# Lab Notes: A Nanobody for a Charged Helical Face with a Greasy Seam

The target is a DUF7344 domain-containing protein from Halomicroarcula. The binder is a nanobody of 119 residues, numbered sequentially along the chain. Every structure and every outcome below comes from a structure prediction model; no assay has measured any of them.

Target sequence: MAAQRSEPGPDELPERVVSDFLSADTCRVALSILDERGEPMVVEDLATAVVAARDDVAASDVTDGDRAAVCEELYDEHIPKLTATGVLSYDSMLGTVTLLRRGLVGRGRA

Starting binder sequence: QVQLQESGGGLVQAGGSLRLSCAASGITLSRSVLAWYRQTPGKQRERIAIIFNDGGTDYVDSVKGRFTISRDDAKNTMYLQMNSLIPEDTAVYYCNLAGFRGPRPLDFWGRGTQVTVSS

The predicted pose of the binder on its target:
């Protein structure tokens, strides 16, 4: 576990910051999946679900290559900013992400 | 060996400007989230500016419009341009790097640099 911070992120995110998160398809789809599931997900399983939704295929049909590419994108591009803003938490022992702020996907429609 | 080193702090009169730098060694800044924090005695460390790995930024209200965070990944350095300084900006300023190497979370801090704004 990383050292616990005593300083929380902002409780409310500006609409512009939320819109920036939702402008990346991988990020938007990942947040929608987490919001629908309502429970922690292993990042590799989240990556599979993202590919499945993107390509409109069953999770069992997702290739190892496509899952790995999305998993890398999640770790490299999205999870850092999502954890830094308090949208997600990451558990390094389990390799899971937990959505801490629900309903973000709907905020980007305006 | 990852190290973050702040520089550019010092004494400045109210209304003045300073530019803080945070140079990283042992890690590249690309793909990382970078932030500036400040701390006054007896208070918790406050994040005042953040720049995301995609270049987006956010600020606390007390510095918005006066401070600008930026990154130069080619020089492996982050900056905080501080304009229109007021005595309330007096603090120790810390740089922070957060991110991931694969599933391993990263969280590194500099030693801090003092900024003192005299009236």

The site is a chemical patchwork. Its helices present acids (Asp20, Asp76, Glu77) close to bases (Arg16, Lys81), with oily or flat surfaces between them: Val17, Phe21, Tyr75, Ile79 and Pro80, plus Tyr90 on a strand. A binder has to satisfy the charges without giving up the grease.

In the modelled starting complex, CDR3 of the binder supplies most of the grease: Phe100 lies against target Tyr75, Ile79, Pro80 and Tyr90, Pro103 covers Tyr75, and Pro105 touches Ser92. CDR2 works around target Lys81, with Phe52 resting on it and Asp54 pairing with its charge, while the Asn53 side chain hydrogen-bonds to the backbone of Glu77. In CDR1, Arg31 forms a salt bridge with Asp76, and Val33 sits on Pro80 and Lys81. This design is the first incumbent.

## Trial 1: V33W, N53Y, D54Y

The trial places three aromatic residues in the binder, one in CDR1 and two in CDR2. Predicted affinity for the target, with the incumbent as reference, decreases by a large margin, and the incumbent stays. Val33 was a small contact on Pro80 and Lys81, Asn53 held the Glu77 backbone, and Asp54 paired with Lys81. The model finds no reliable placement for the replacements. One likely reason is bulk: three large rings may not fit where small and polar side chains sat. The trial cannot say which change costs most.

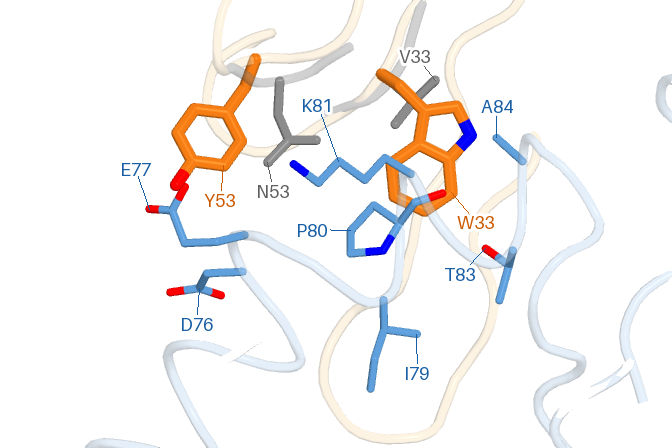
Close-up of V33W and N53Y laid onto the earlier design's pose, with old side chains gray, new ones orange, and target residues Asp76, Glu77, Ile79, Pro80, Lys81, Thr83 and Ala84 blue. Throughout, dashed lines are the polar contacts of just the one model drawn; the description keeps to bonds found in a majority of the models.

## Trial 2: T57I, F100M

One change falls in CDR2, the other at the centre of CDR3. Predicted binding by the T57I, F100M variant surpasses that of the incumbent, and both changes are carried forward. Residue 57 has no steady target contact before or after. Met100 covers the same four target residues as Phe100 did: Tyr75, Ile79, Pro80 and Tyr90. Nearby, Phe52 gains Ala84, while Arg31 loses its salt bridge with Asp76. Methionine's flexible, oily chain may suit this uneven surface, but the two changes are not separated.

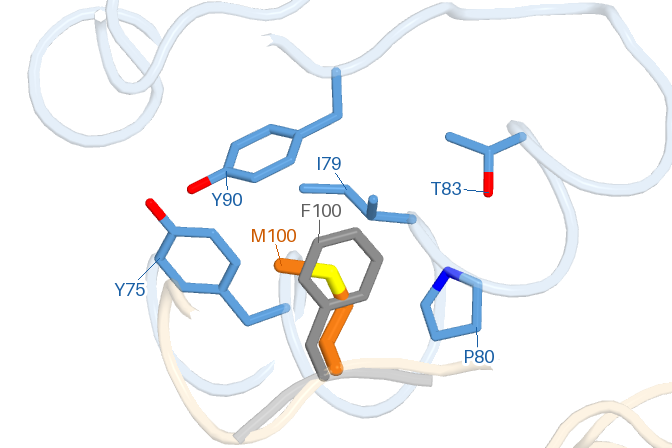
Close-up of F100M with target residues Tyr75, Ile79, Pro80, Thr83 and Tyr90.

## Trial 3: F52Q

A single CDR2 residue changes from aromatic to polar. F52Q, applied to this binder, is predicted to yield a much looser binder of the target, so Phe52 stays. Phe52 rests on target Lys81, Ala84 and Thr85; Gln52 gets no dependable placement. Glutamine is about as long as the spot requires but far less oily, so the loss of hydrophobic cover is the probable cause.

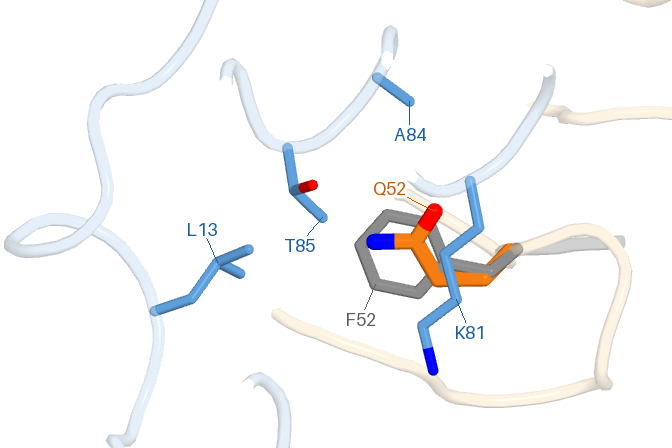
Close-up of F52Q laid onto the earlier design's pose, with target residues Leu13, Lys81, Ala84 and Thr85.

## Trial 4: F52Y

The same CDR2 position now keeps its ring and gains a hydroxyl. For the F52Y variant, the predicted affinity improves, and Tyr52 enters the incumbent. Tyr52 touches the same target residues as Phe52: Lys81, Ala84 and Thr85. The contact list therefore does not explain the gain. The hydroxyl may be more comfortable than bare carbon at an edge this polar, though that is only an inference.

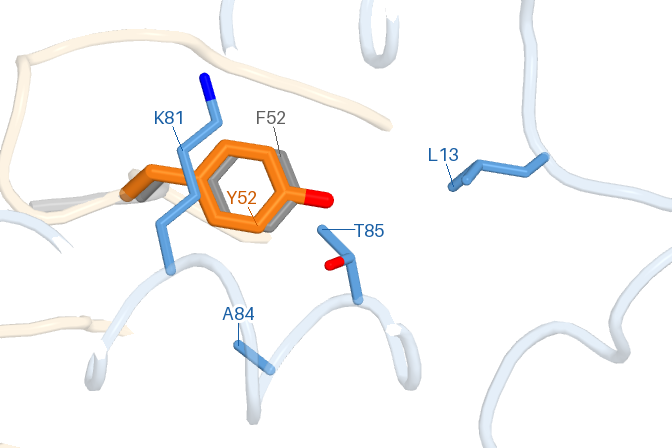
Close-up of F52Y with target residues Leu13, Lys81, Ala84 and Thr85.

## Trial 5: R31Y, D107G

The trial removes one charge from CDR1 and another from the end of CDR3. If we introduce R31Y and D107G, what the model leads us to expect is much looser binding; the incumbent is unchanged. In the incumbent, Arg31 only grazes target Asp76, and Asp107 only grazes Met1 and Ala2. Neither replacement is placed with confidence. Contacts this slight do not account for so large a drop, and the pair leaves the responsible residue unknown.

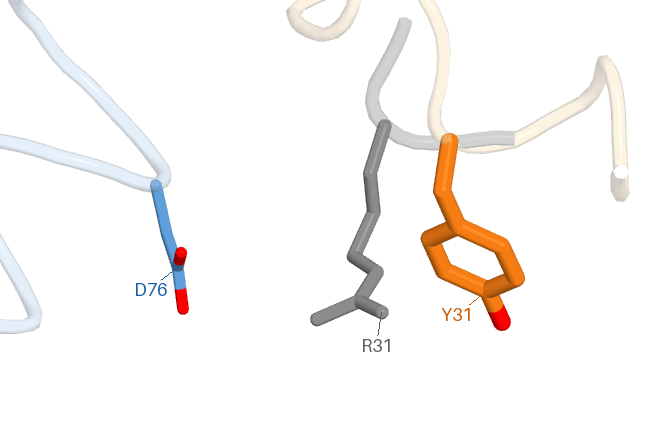
Close-up of R31Y laid onto the earlier design's pose, with target residue Asp76.

## Trial 6: Y52F, G56K, P103G, P105H

Two changes fall in CDR2 and two in CDR3. All told, the four-change variant is predicted to bind the target much more weakly, and none of it is kept. The binder shifts on the target. Lys56 gains a salt bridge with Asp20, where Gly56 had no steady contact, and Phe52 moves towards Val17 and Phe21. In CDR3, Gly103 keeps the backbone hydrogen bond to Tyr90 but loses the proline's cover of Tyr75, and His105 gives up Ser92 for a faint touch on Thr83. The new salt bridge apparently does not repay the lost proline surface, although four changes together prove nothing about any one.

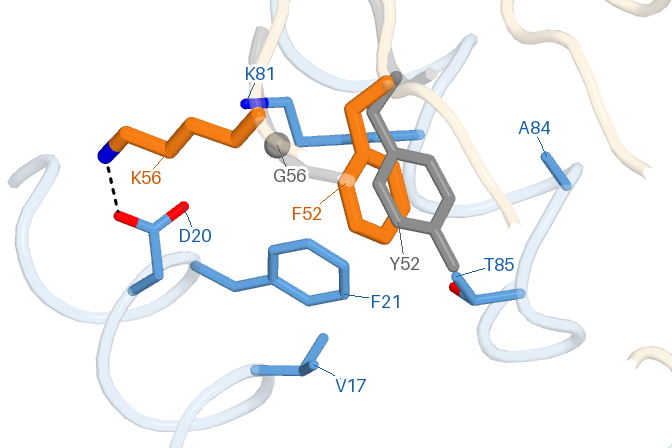
Close-up of Y52F and G56K with target residues Val17, Asp20, Phe21, Lys81, Ala84 and Thr85.

## Trial 7: D54A

A single CDR2 acid is cut back to a methyl group. Predicted affinity following D54A, with the incumbent as reference, decreases sharply, and Asp54 remains. Asp54 lies against target Lys81 and forms a salt bridge with it. Ala54 can offer no charge, and the model gives it no trustworthy position. Losing the partner of Lys81 is the simplest explanation in this binding pose.

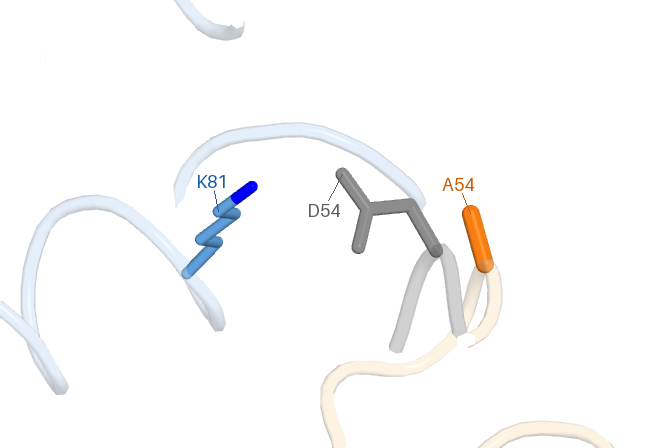
Close-up of D54A laid onto the earlier design's pose, with target residue Lys81.

## Trial 8: R31K, Y52L, D54A

D54A returns, now joined by one CDR1 change and another in CDR2. Predicted binding by this variant surpasses that of the incumbent, and all three changes are carried forward. The pose shifts. Lys31 forms salt bridges with target Asp76 and Glu77, and Leu52 reaches Val17, Asp20 and Phe21 while keeping Lys81 and Thr85. Ala54 now sits beside Asp20, its backbone hydrogen-bonded there, and the Asn53 side chain bonds to Lys81. An acid at 54 would probably be unwelcome next to Asp20, which may be why alanine is tolerated here and not in the earlier pose.

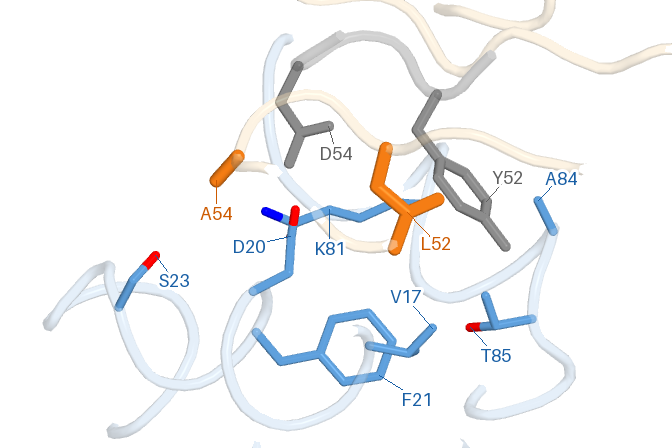
Close-up of Y52L and D54A with target residues Val17, Asp20, Phe21, Ser23, Lys81, Ala84 and Thr85.

## Trial 9: N53H, G55K, G99W, P105N

Two CDR2 and two CDR3 residues change. N53H, G55K, G99W and P105N, applied to this binder, are predicted to yield a much looser binder, and the incumbent holds its place. Asn53 bonds through its side chain to the Glu77 backbone and to Lys81; the Gly55 backbone bonds to Arg16 and Asp20; Pro105 covers Tyr90 and Ser92; Gly99 barely meets Pro80. No replacement receives a confident position. Bulk added at two glycines is a plausible obstacle, but the four effects cannot be divided.

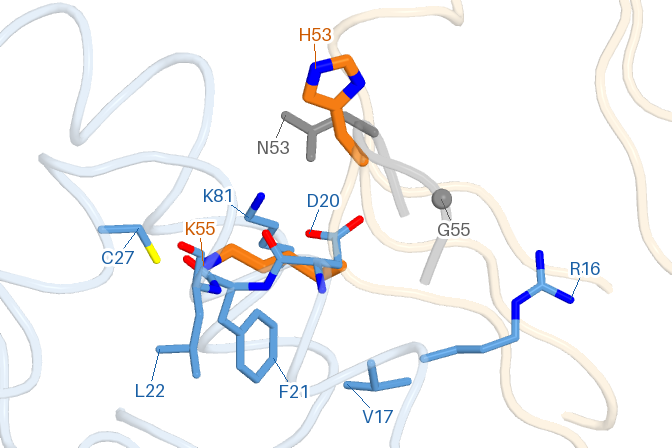
Close-up of N53H and G55K laid onto the earlier design's pose, with target residues Arg16, Val17, Asp20, Phe21, Leu22, Cys27 and Lys81.

## Trial 10: A54G, I57L, A98G, P105T

These four changes are mostly small trims, two in CDR2 and two in CDR3. For this variant, the predicted affinity declines by a large margin, and nothing is kept. Gly54 loses both the backbone hydrogen bond to target Asp20 and the contact with it. Leu57 only brushes Arg16, which Ile57 covered, and Thr105 drops Ser92 and scarcely meets Tyr90. Leu52 also loses Val17 and Asp20. The likely common thread is lost surface, with no single change to blame.

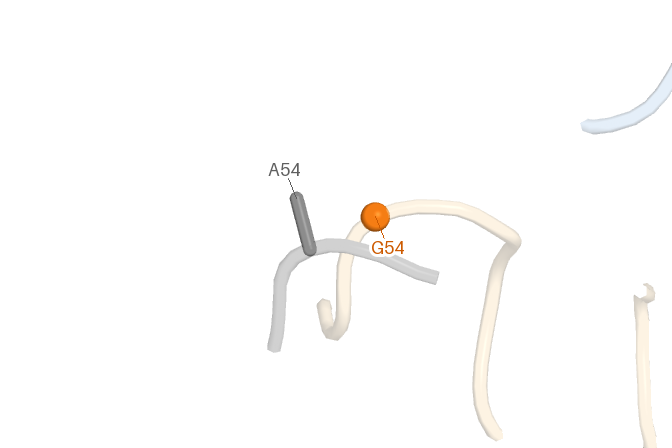
Close-up of A54G with the old binder laid onto the new pose, where no target residue is close enough to be drawn.

## Trial 11: L52Y, G56Y

Both changes put tyrosine into CDR2. If we introduce L52Y and G56Y, what the model foresees is much looser binding, and Leu52 and Gly56 stay. Leu52 nestles among target Val17, Asp20, Phe21, Lys81 and Thr85, while the Gly56 backbone hydrogen-bonds to Asp20. Neither tyrosine is confidently placed. Tyr52 served well in the earlier pose, so the present, shifted one may simply leave less room for rings.

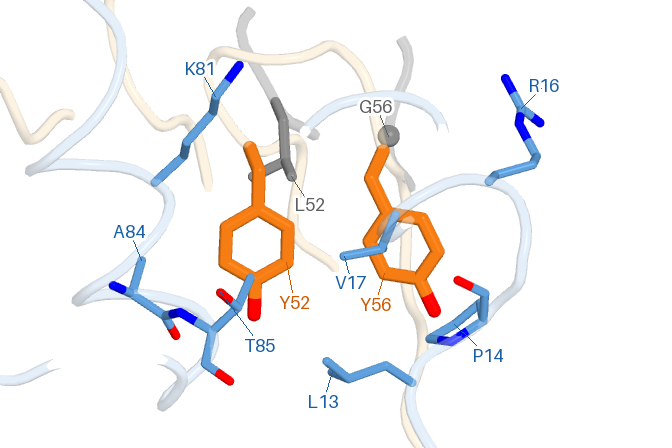
Close-up of L52Y and G56Y laid onto the earlier design's pose, with target residues Leu13, Pro14, Arg16, Val17, Lys81, Ala84 and Thr85.

## Trial 12: L52V, A54V, G56A

Three CDR2 residues are exchanged for small aliphatic ones. All told, the triple variant is predicted to bind the target much more weakly, and the incumbent continues. Val52 keeps only Phe21 and Lys81 from leucine's five contacts. Val54 has no steady contact, and Ala56 touches Val17 and Asp20 but loses the backbone hydrogen bond to Asp20. Valine is shorter than leucine, which probably explains its reduced reach, though not necessarily the whole loss.

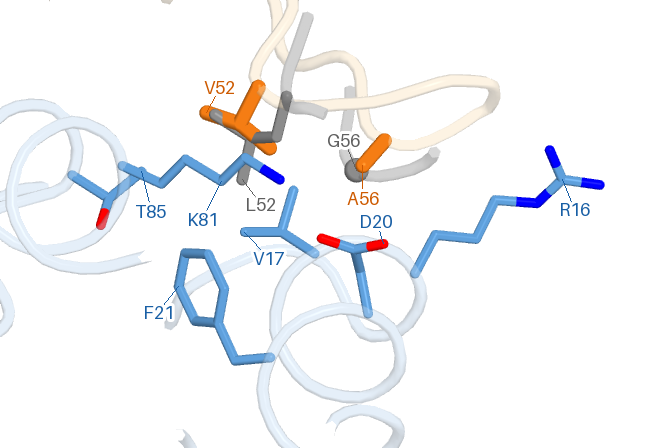
Close-up of L52V and G56A with target residues Arg16, Val17, Asp20, Phe21, Lys81 and Thr85.

## Trial 13: G56S, M100F

Serine enters CDR2, and phenylalanine returns to the centre of CDR3. Predicted affinity following G56S and M100F, with the incumbent as reference, decreases, and both changes are dropped. Ser56 exchanges the glycine's backbone hydrogen bond to Asp20 for one from its side chain. Phe100 meets the same four target residues as Met100. Elsewhere, Lys31 loses its contact with Glu77, and Leu52 loses Val17. These small losses may contribute, but the contacts do not show which change matters more.

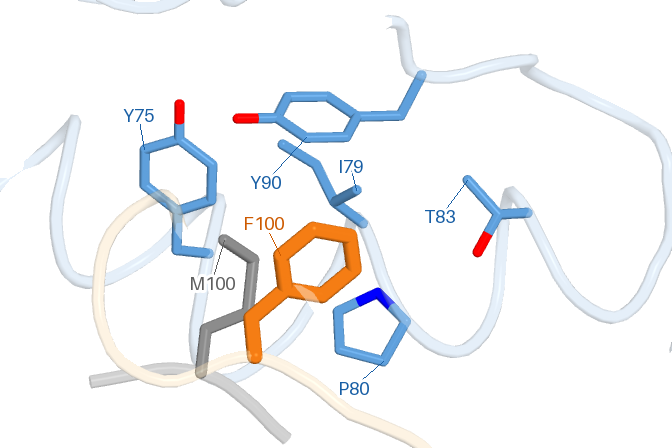
Close-up of M100F with target residues Tyr75, Ile79, Pro80, Thr83 and Tyr90.

## Trial 14: G56A

Here one CDR2 glycine gains a single methyl group and nothing else changes. Predicted binding by the G56A variant trails that of the incumbent by a wide margin, so Gly56 stays. The backbone hydrogen bond to target Asp20 gives way to simple contact with the same residue. Around it, Leu52 loses Asp20 and Asn53 loses its hydrogen bond to Lys81. Even a methyl group seems to be too much bulk at this close approach.

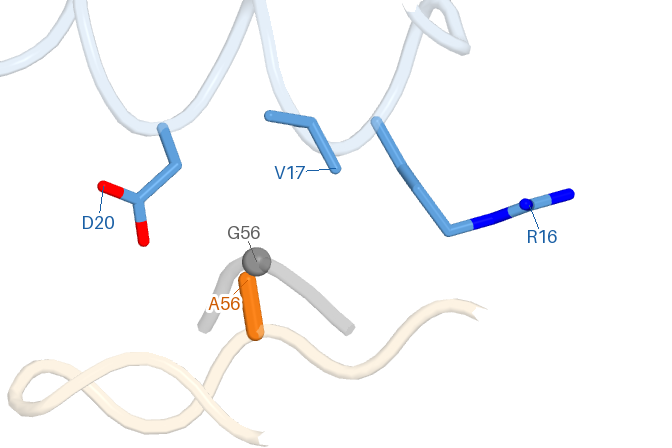
Close-up of G56A with target residues Arg16, Val17 and Asp20.

## Trial 15: I57Q, A98W

One CDR2 residue turns polar, and a small CDR3 residue becomes a large aromatic. I57Q and A98W, applied to this binder, are predicted to yield a binder about equivalent to the incumbent, which is retained. Trp98 gains much: it lies against target Ala3, Arg5 and Pro80 and hydrogen-bonds to the Pro80 backbone and to Thr83. Asp107 also pairs with Arg5. Against this, Gln57 loses Ile57's cover of Arg16, and Gly55 loses its backbone hydrogen bond there. Gains and losses may cancel, but the pair is not separated.

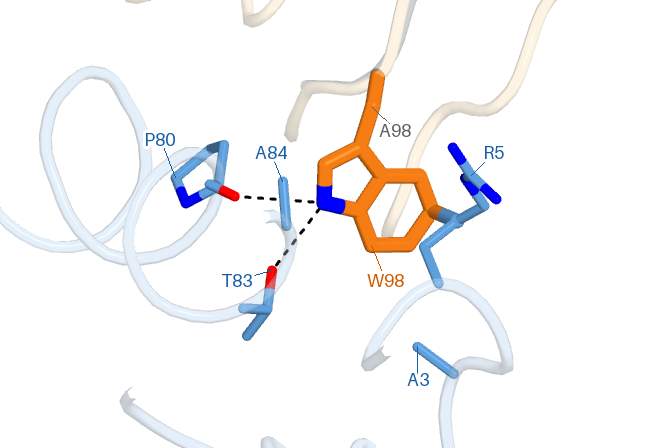
Close-up of A98W with target residues Ala3, Arg5, Pro80, Thr83 and Ala84.

## Trial 16: L29I, K31N, S32A, A54R

Three changes fall in CDR1 and one in CDR2. For this variant, the predicted affinity improves, and all four changes enter the incumbent. Arg54 keeps the backbone hydrogen bond to target Asp20, adds contact with Ala24 and forms a salt bridge with Glu77, despite sitting near the like charge of Lys81. Asn31 still touches Glu77 but gives up lysine's salt bridges with Asp76 and Glu77. Residues 29 and 32 have no steady target contact. Arginine's long, positive chain plausibly suits this acidic neighbourhood, though its share of the gain is not isolated.

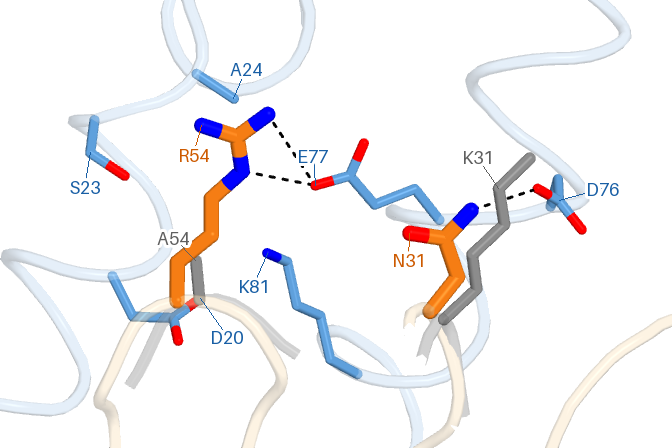
Close-up of A54R and K31N with target residues Asp20, Ser23, Ala24, Asp76, Glu77 and Lys81.

## The Best Design

The variant from Trial 16 is the overall best, with a predicted affinity far better than that of the start. It differs from the starting binder by L29I, R31N, S32A, F52L, D54R, T57I and F100M.

Final binder sequence: QVQLQESGGGLVQAGGSLRLSCAASGITISNAVLAWYRQTPGKQRERIAIILNRGGIDYVDSVKGRFTISRDDAKNTMYLQMNSLIPEDTAVYYCNLAGMRGPRPLDFWGRGTQVTVSS

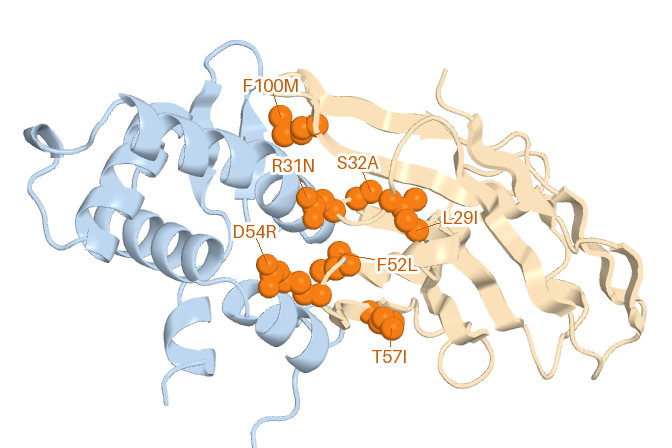
The whole final complex, with the target pale blue, the binder pale orange, and the side chains that differ from the start shown as orange spheres.

## What This Target Wants from a Binder

The predictions favor an oily residue at 52. In the final pose, leucine fills the space among target Val17, Asp20, Phe21, Lys81 and Thr85. Glutamine fails alone in the earlier pose; valine and tyrosine fail in the later one, but only alongside other changes.

Position 54 depends on the pose. An acid serves when it faces Lys81; near Asp20 and Glu77, arginine appears in the best design. Gly56 is the clearest lesson: alanine alone costs a great deal, so the predictions favor leaving it bare. Gly55 also makes close backbone contacts and is best left alone, though its only test is a crowded one.

Asn53 is worth keeping for its hydrogen bonds to Glu77 and Lys81, since both trials that replace it, always with other changes, lose heavily. In CDR3, an oily residue belongs at 100, with methionine favored over phenylalanine in two paired trials. Pro103 and Pro105 look valuable against Tyr75, Tyr90 and Ser92; every variant replacing either one falls far behind, but never through that change alone.

What to avoid, then, is bulk at the CDR2 glycines, polarity in place of grease at 52, and trust in a new contact for its own sake: a salt bridge to Asp20 and a well-placed tryptophan at 98 both appear in variants that bring no predicted gain.